# Tuning a minibinder against an HNH endonuclease

The target is an HNH endonuclease from Pseudomonadota.

Target sequence: MTTRCSHGAPLEQPCDQCLSEGMAKVTHAHTEKETLSVAVNIPEHAERKTTALFEHSRKDLISREGGRCYICGATAEQSGHPLEAHHHPIERSLAELIDWDRFKFDAQAGFWGERIKAFDWDHFTDWTQFVDDMTVNGMLLCKAHHIGKDEGMHTMPFPLWIAQKYAKEGYQFSDIEVIHHQE

Starting binder sequence: MSEYRRPFSRRGSVPIRKIEFMEWIYQQIVNSPEDELPTEEEVNEYFDELNEVVEEHASEIDPALVKKVKSTQKIARLIWERRIRLRRAARRR

Predicted starting complex, target first:
């Protein structure tokens, strides 16, 4: 397995030359309709399995939201499809690009709301602790507002603009980048 | 919320202005407490300001991105309307 970019830098670290060249990588595990692509060196992975935290917190998210889409209030029966838990504000595929010290600072200042402010940041040592906790990093959506062509959160620029705000040094995005996700 | 800058109040590239709009959406509509939700007039004013800037620079912006910005406004308004409705229901009970 290649663990270095074409410029010799470890893939888990920023490479100034890759960023200057605007190289984009799309892993085979991430294909989805988006308006922006990420121009970064993303480490080669198999798609990560859902965690026990995700599975349990997803149930808490559904209960908290009364089984309704956050955007329109539709139940699964009204929408005709199961409701879906969307990683938000931090997309799971972008979590390793995030400068978590900067995100944590804003979260503790209340910028991301009271739920994210109240997250146990004192014991935060790994990004999956936040990203897979759907009670703080989740939005319950009907299919139309999750992946719908002109109304889905995945077709909005939000995830990339948030990632751009908190990207680690040496990473940058162009205004034509598109993220591809598979849910 | 008083610390969040209004969209498009400063010079900058279009990508920078999109980031400020994103922060505005989260501070005003998504993240604010129920008793701090903006009024409809405030929501309309901010979207009008965004739309004016986008139209002024339309030839410099990818048309697909302009469409996505407008779709984002529609989604944000749906969230705002639902939060207002839920607040009203909670206050009546």
């Amino acid at each position: 397995m290649t663990t270095r970019c074409s410029h010799g830098a470890p893939l888990e670290q920023p490479c100034d030359q890759c960023l200057s060249e605007g190289m984009a990588k799309v892993t085979h595990a991430h294909t989805e309709k988006e308006t922006l692509s990420v121009a970064v060196n993303i480490p080669e992975h198999a798609e990560r399995k859902t965690t026990a935290l995700f599975e349990h917190s997803r149930k808490d998210l559904i209960s908290r939201e009364g089984g309704r889409c956050y955007i329109c209030g539709a139940t699964a029966e009204q929408s005709g499809h199961p409701l879906e838990a969307h990683h938000h504000p931090i997309e799971r595929s972008l979590a390793e690009l995030i400068d978590w010290d900067r995100f944590k600072f804003d979260a503790q200042a209340g910028f991301w709301g009271e739920r994210i402010k109240a997250f146990d940041w004192d014991h935060f040592t790994d990004w999956t602790q936040f990203v897979d906790d759907m009670t703080v990093n989740g939005m319950l959506l009907c299919k139309a507002h999750h992946i719908g062509k002109d109304e889905g959160m995945h077709t909005m620029p939000f995830p990339l603009w948030i990632a751009q705000k908190y990207a680690k040094e040496g990473y940058q995005f162009s205004d034509i980048e598109v993220i591809h996700h598979q849910e | 919320m008083s610390e969040y800058r209004r969209p498009f109040s400063r010079r900058g590239s279009v990508p920078i202005r999109k980031i400020e709009f994103m922060e505005w959406i989260y501070q005003q509509i998504v993240n604010s407490p129920e008793d701090e939700l903006p009024t409809e007039e405030e929501v309309n004013e901010y979207f009008d300001e965004l739309n004016e800037v986008v139209e002024e620079h339309a030839s410099e912006i990818d048309p697909a991105l302009v469409k996505k910005v407008k779709s984002t406004q529609k989604i944000a308004r749906l969230i705002w309307e639902r939060r207002i409705r839920l607040r009203r229901a909670a206050r009546r009970r």

Every structure and outcome here is a computational prediction, and none has been tested at the bench.

## 1. Leucine in place of Asn31

The first mutant puts leucine in place of the binder's Asn31, in helix 1, and the predicted effect is neutral. Asparagine hydrogen-bonds to the backbone of target Phe111 and rests against Trp112 and Gly113. Leucine keeps only Trp112, but the binder shifts and gains contacts with target Trp161 and Met156, which may offset the loss. The starting design remains the parent sequence.

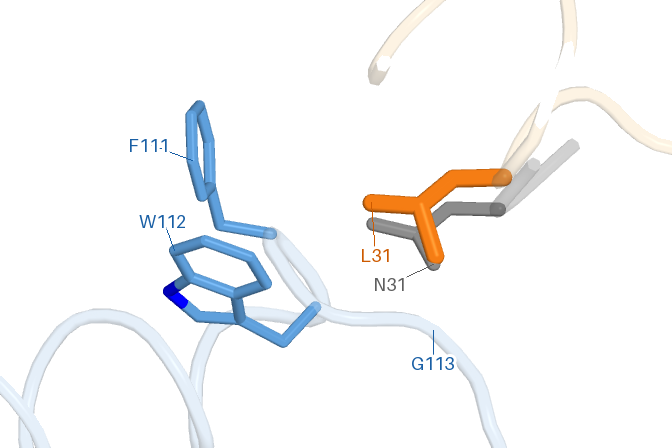
Leucine (orange) in place of Asn31 (gray), with target Phe111, Trp112 and Gly113 (blue). These views use one predicted model apiece and draw its polar contacts as dashes; some don't hold up in repeat predictions, and the text doesn't count them.

## 2. Phenylalanine in place of Ile79

With phenylalanine in place of Ile79, in binder helix 3, the modelled interface deteriorates sharply. Isoleucine sits against target Tyr70 and Ile71, and the ring extends that reach to Met139 and Met153. However, the binder moves, and its Arg82 loses touch with target Cys72 and Gly73. The extra bulk may be accommodated at its neighbours' expense, and Ile79 stays.

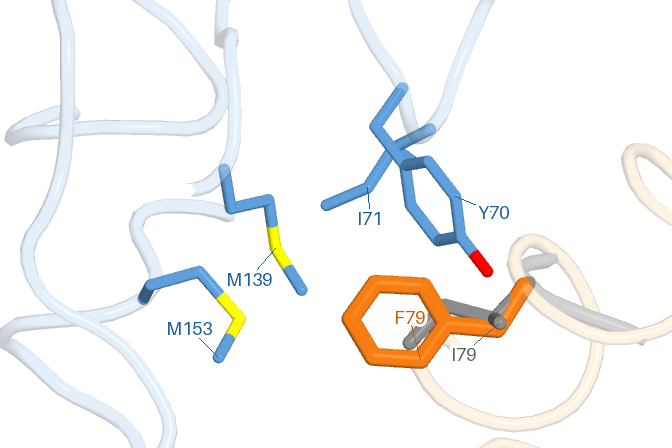
Phenylalanine in place of Ile79, with target Tyr70, Ile71, Met139 and Met153 and the old binder overlaid on the new pose.

## 3. Valine in place of Ile79

The mutant with valine in place of Ile79 is expected to be a weaker binder and is dropped. Valine still touches target Tyr70 and Ile71 in a shifted pose, but it is one carbon smaller and probably fills the space less well. With both a larger and a smaller side chain faring worse, this site appears sensitive to size.

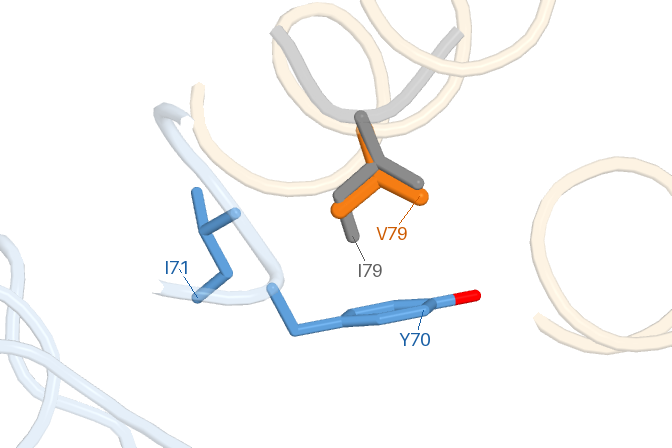
Valine in place of Ile79, beside target Tyr70 and Ile71.

## 4. Leucine in place of Phe21, alanine in place of Arg82

Combining leucine in place of Phe21 (helix 1) with alanine in place of Arg82 (helix 3) gives a mutant that is far inferior by the score. No reliable pose emerges, so there are no new contacts to inspect. In the parent sequence, Arg82 hydrogen-bonds to the backbone of target Tyr70 and lies along Cys72 and Gly73, which alanine could hardly reproduce. Phe21 has no consistent target contact but might support the binder's fold. Either mutation could be responsible, and neither is kept.

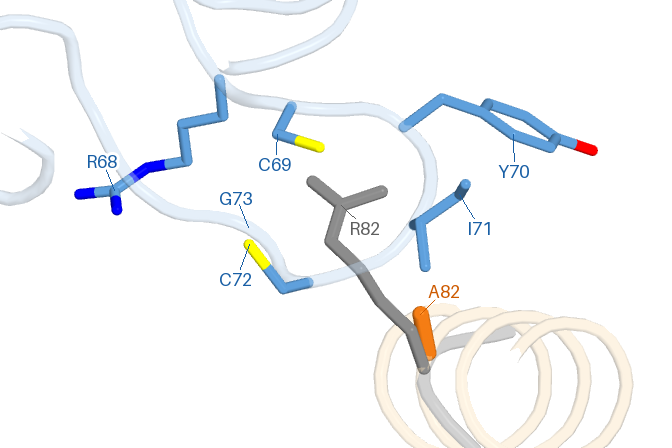
Alanine in place of Arg82, overlaid on the earlier pose, with target residues Arg68 through Gly73.

## 5. Aspartate in place of Asn31

Aspartate in place of Asn31 is predicted to destabilize the complex severely. It touches target Trp112 but loses Gly113 and the hydrogen bond to Phe111. Leucine loses those too without penalty, so the likelier problem is a negative charge beside an aromatic patch. The shifted binder also breaks the hydrogen bond from its Tyr26 to target His88 and the salt bridge from its Lys67 to target Asp150. A new backbone hydrogen bond from binder Val30 to target Tyr70 does not rescue it.

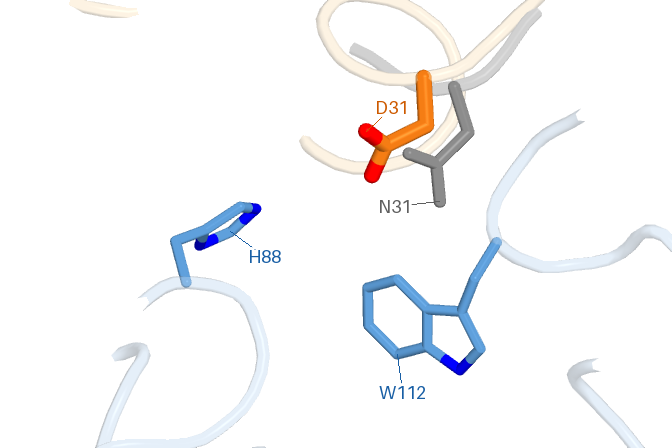
Aspartate in place of Asn31, with target His88 and Trp112 and the old binder overlaid on the new pose.

## 6. Tyrosine in place of Ser71, valine in place of Ile75

Helix 3 receives tyrosine in place of Ser71 and valine in place of Ile75, and the predicted effect is negative. Serine hydrogen-bonds to the backbone of target Asp150, whereas tyrosine bonds to that of Glu151 and spreads over Gly152, Thr155 and Met156. Val75 keeps target Ile71 but trades Glu151 for Met156. The binder adopts a different pose, perhaps to make room for the ring, though the two mutations cannot be judged separately. Both are discarded.

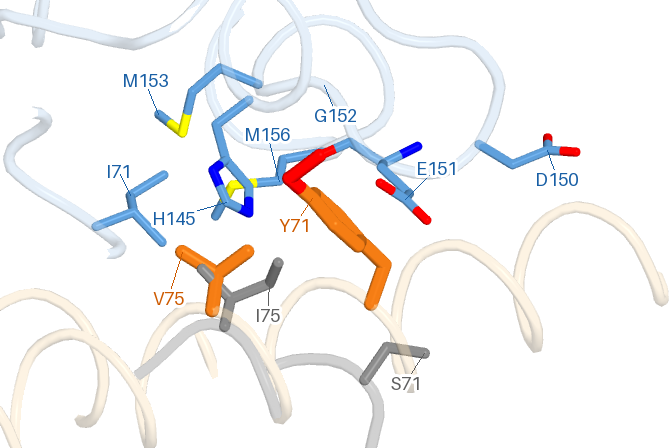
Tyrosine in place of Ser71 and valine in place of Ile75, with target residues including Ile71, Asp150, Glu151 and Met156.

## 7. Methionine in place of Asn31

Methionine in place of Asn31 is inferior by the score, leaving the parent sequence unchanged. Like leucine, it holds target Trp112 and gives up Phe111 and Gly113. The contacts do not explain why it fares worse than leucine, although a longer, more flexible chain may be costlier to hold still.

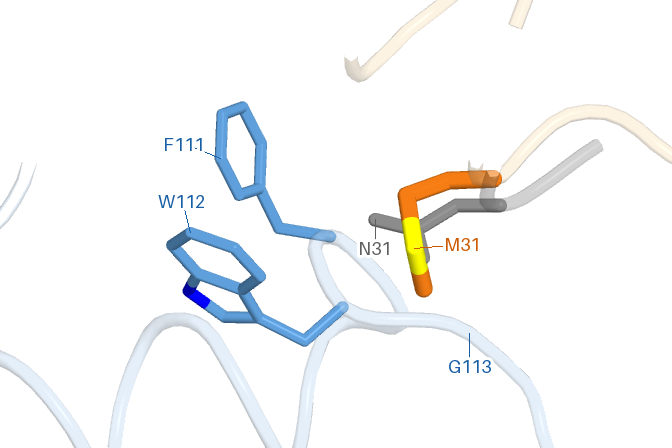
Methionine in place of Asn31, beside target Phe111, Trp112 and Gly113.

## 8. Valine in place of Ser71, lysine in place of Leu78

With valine in place of Ser71 and lysine in place of Leu78, both in helix 3, the modelled interface improves. Valine rests on target Asp150 without serine's hydrogen bond. Lysine preserves leucine's contact with target Ile71 and adds a hydrogen bond to His145, a natural role for a hydrocarbon stem with a polar tip.

As the pose adjusts, helix 1 gains contacts with target Met156 and Trp161, while binder Thr72 leaves target Phe158. The credit belongs to the pair of mutations, and this mutant becomes the parent sequence.

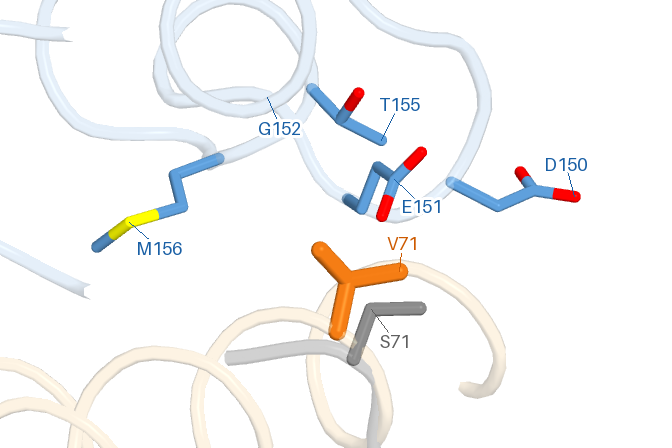
Valine in place of Ser71, with target Asp150, Glu151, Gly152, Thr155 and Met156.

## 9. Phenylalanine in place of Glu23

The mutant with phenylalanine in place of Glu23, in helix 1, is expected to be a stronger binder. Glutamate lies against target Trp161 and Lys165, whereas phenylalanine meets Met156, Pro157, Phe158 and Trp161. This nonpolar patch plausibly suits an aromatic ring better than a carboxylate, which prefers water. Binder Met22 and Tyr26 lose their own contact with target Trp161 as the pose shifts, but the balance is favorable. Phe23 joins Val71 and Lys78 in the parent sequence.

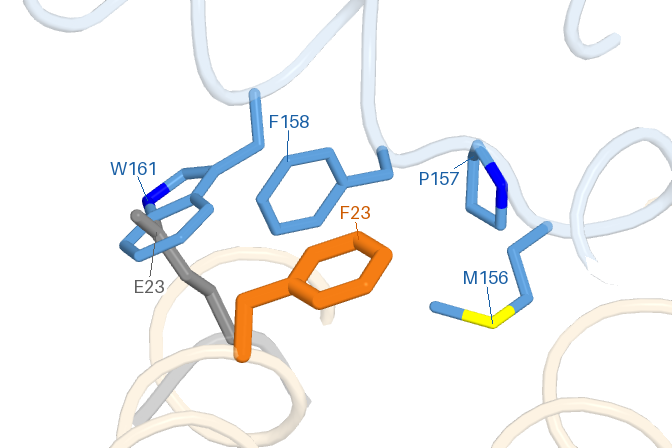
Phenylalanine in place of Glu23, with target Met156, Pro157, Phe158 and Trp161 and the old binder overlaid on the new pose.

## 10. Phenylalanine in place of Tyr26

Phenylalanine in place of Tyr26, in helix 1, is predicted to destabilize the complex. The ring still touches target Met156 and Phe158 and picks up Met153, but both the hydrogen bond and the packing with His88 disappear. Since the mutation removes only a hydroxyl, that polar link probably matters. Tyr26 is retained.

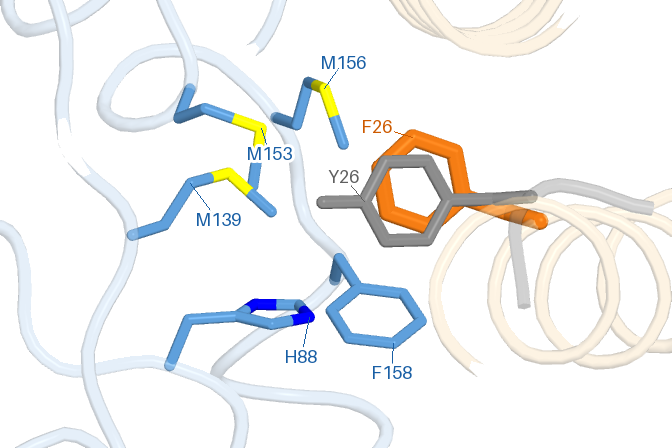
Phenylalanine in place of Tyr26, with target His88, Met139, Met153, Met156 and Phe158.

## 11. Proline in place of Arg11

Proline in place of Arg11, in a binder loop, leaves the score essentially level. Arginine only grazes target Asp175, and proline finds no lasting partner, so there seems little to lose. Binder Phe23 moves off target Met156 and Pro157 and gains Trp112, with no net benefit. The mutation is not carried forward.

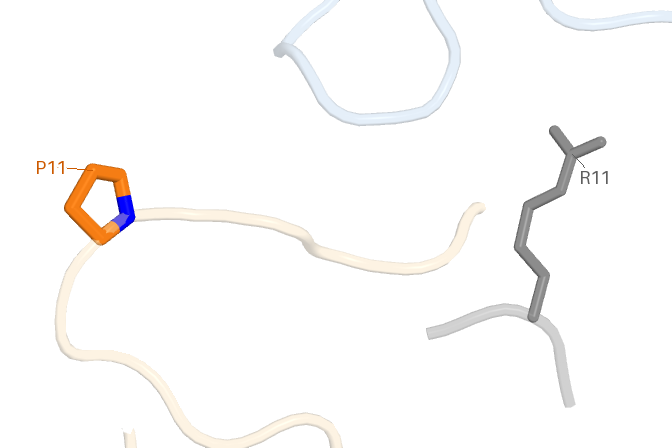
Proline in place of Arg11, with the old binder overlaid on the new pose and no target residue near enough to draw.

## 12. Leucine in place of Arg10

For leucine in place of Arg10, in the same loop, the predicted effect is negligible. Neither side chain engages the target consistently, so the added hydrophobic surface apparently has nothing to settle against. Binder Tyr4 gains a contact with target Phe111, but the parent sequence stands.

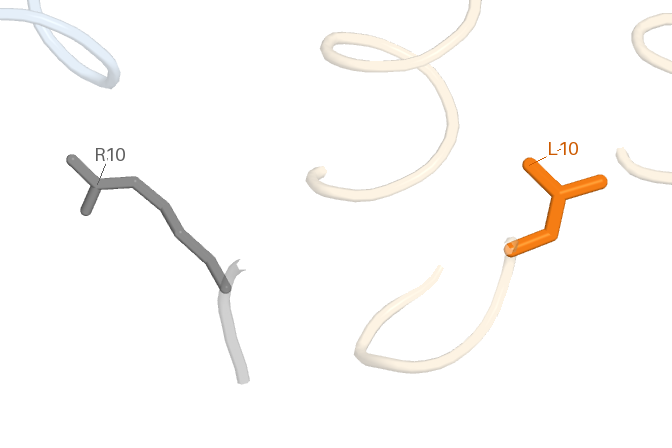
Leucine in place of Arg10, with the old binder overlaid on the new pose and no target residue in range.

## 13. Tyrosine in place of Ile79

Tyrosine in place of Ile79 has a strongly negative predicted effect and is rejected. Isoleucine nestles against target Tyr70 and Ile71, while the mutant cannot be placed on the target with confidence. Any explanation is therefore tentative, but the earlier phenylalanine at this position also suggests that an aromatic ring is too bulky.

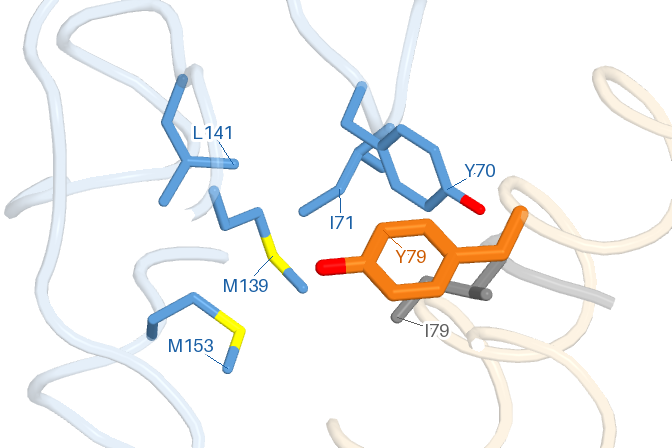
Tyrosine in place of Ile79, with target Tyr70, Ile71, Met139, Leu141 and Met153.

## 14. Glutamine in place of Glu49

With glutamine in place of Glu49, in helix 2, the mutant is expected to bind about as well as the parent sequence. Neither residue makes a persistent target contact, which may be why removing the charge matters so little. Binder Phe23 slips off target Met156 at no evident cost, and Glu49 stays.

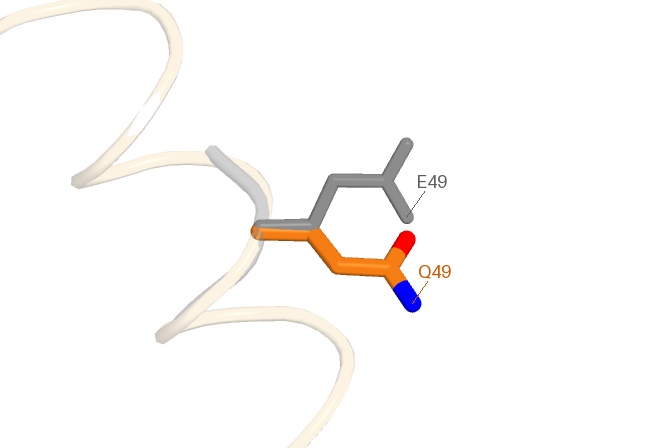
Glutamine in place of Glu49, with the old binder overlaid on the new pose and no target residue close enough to show.

## 15. Methionine in place of Arg11

Methionine in place of Arg11 is about equal by the score and is not adopted. The faint contact with target Asp175 goes, and methionine forms no stable replacement, although binder Lys68 gains a hydrogen bond to the backbone of target Thr155. Together with the proline result, this suggests a tolerant loop position.

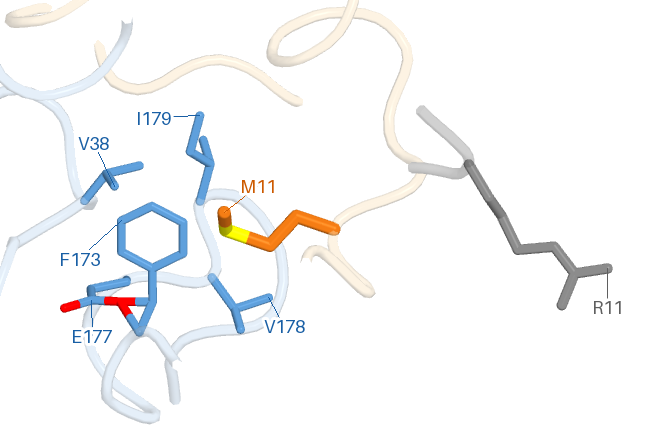
Methionine in place of Arg11, with target Val38, Phe173, Glu177, Val178 and Ile179 and the old binder overlaid on the new pose.

## The resulting design

The best design carries phenylalanine in place of Glu23, valine in place of Ser71 and lysine in place of Leu78. It is far superior to the start by the score, and its interface is predicted with confidence.

Final binder sequence: MSEYRRPFSRRGSVPIRKIEFMFWIYQQIVNSPEDELPTEEEVNEYFDELNEVVEEHASEIDPALVKKVKVTQKIARKIWERRIRLRRAARRR

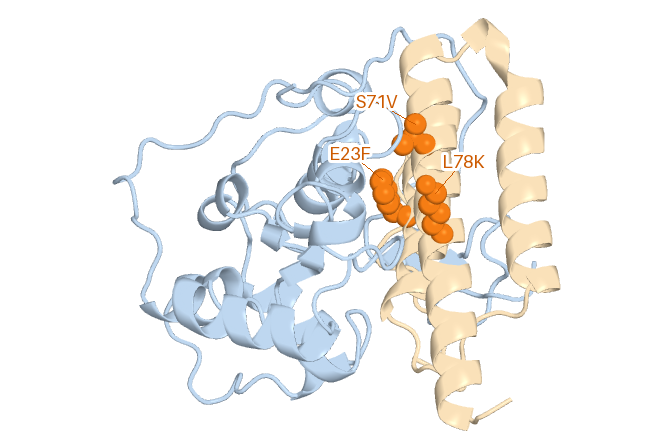
The final complex, with the target pale blue, the binder pale orange and the mutated side chains as orange spheres.

## What this target wants from a binder

The predictions favor an interface carried mainly by binder helices 1 and 3. On helix 1, they prefer phenylalanine to glutamate at position 23, facing the target's nonpolar Met156, Pro157, Phe158 and Trp161. Position 26 does better with tyrosine, whose hydroxyl can bond to target His88. Position 31, beside target Trp112, accepts asparagine or leucine.

On helix 3, they favor compact valine at 71 together with lysine at 78, which reaches target His145. Isoleucine is the best residue tried at 79, against target Tyr70 and Ile71. Binder Ile75 and Arg82 look worth keeping, though each is changed only as part of a pair. The salt bridge from binder Lys67 to target Asp150 persists but is never probed directly.

The predictions argue against aromatic rings or the smaller valine at 79, aspartate or methionine at 31, and removing the hydroxyl at 26. The mutations tried at 10, 11 and 49, which scarcely meet the target, offer no computed gain.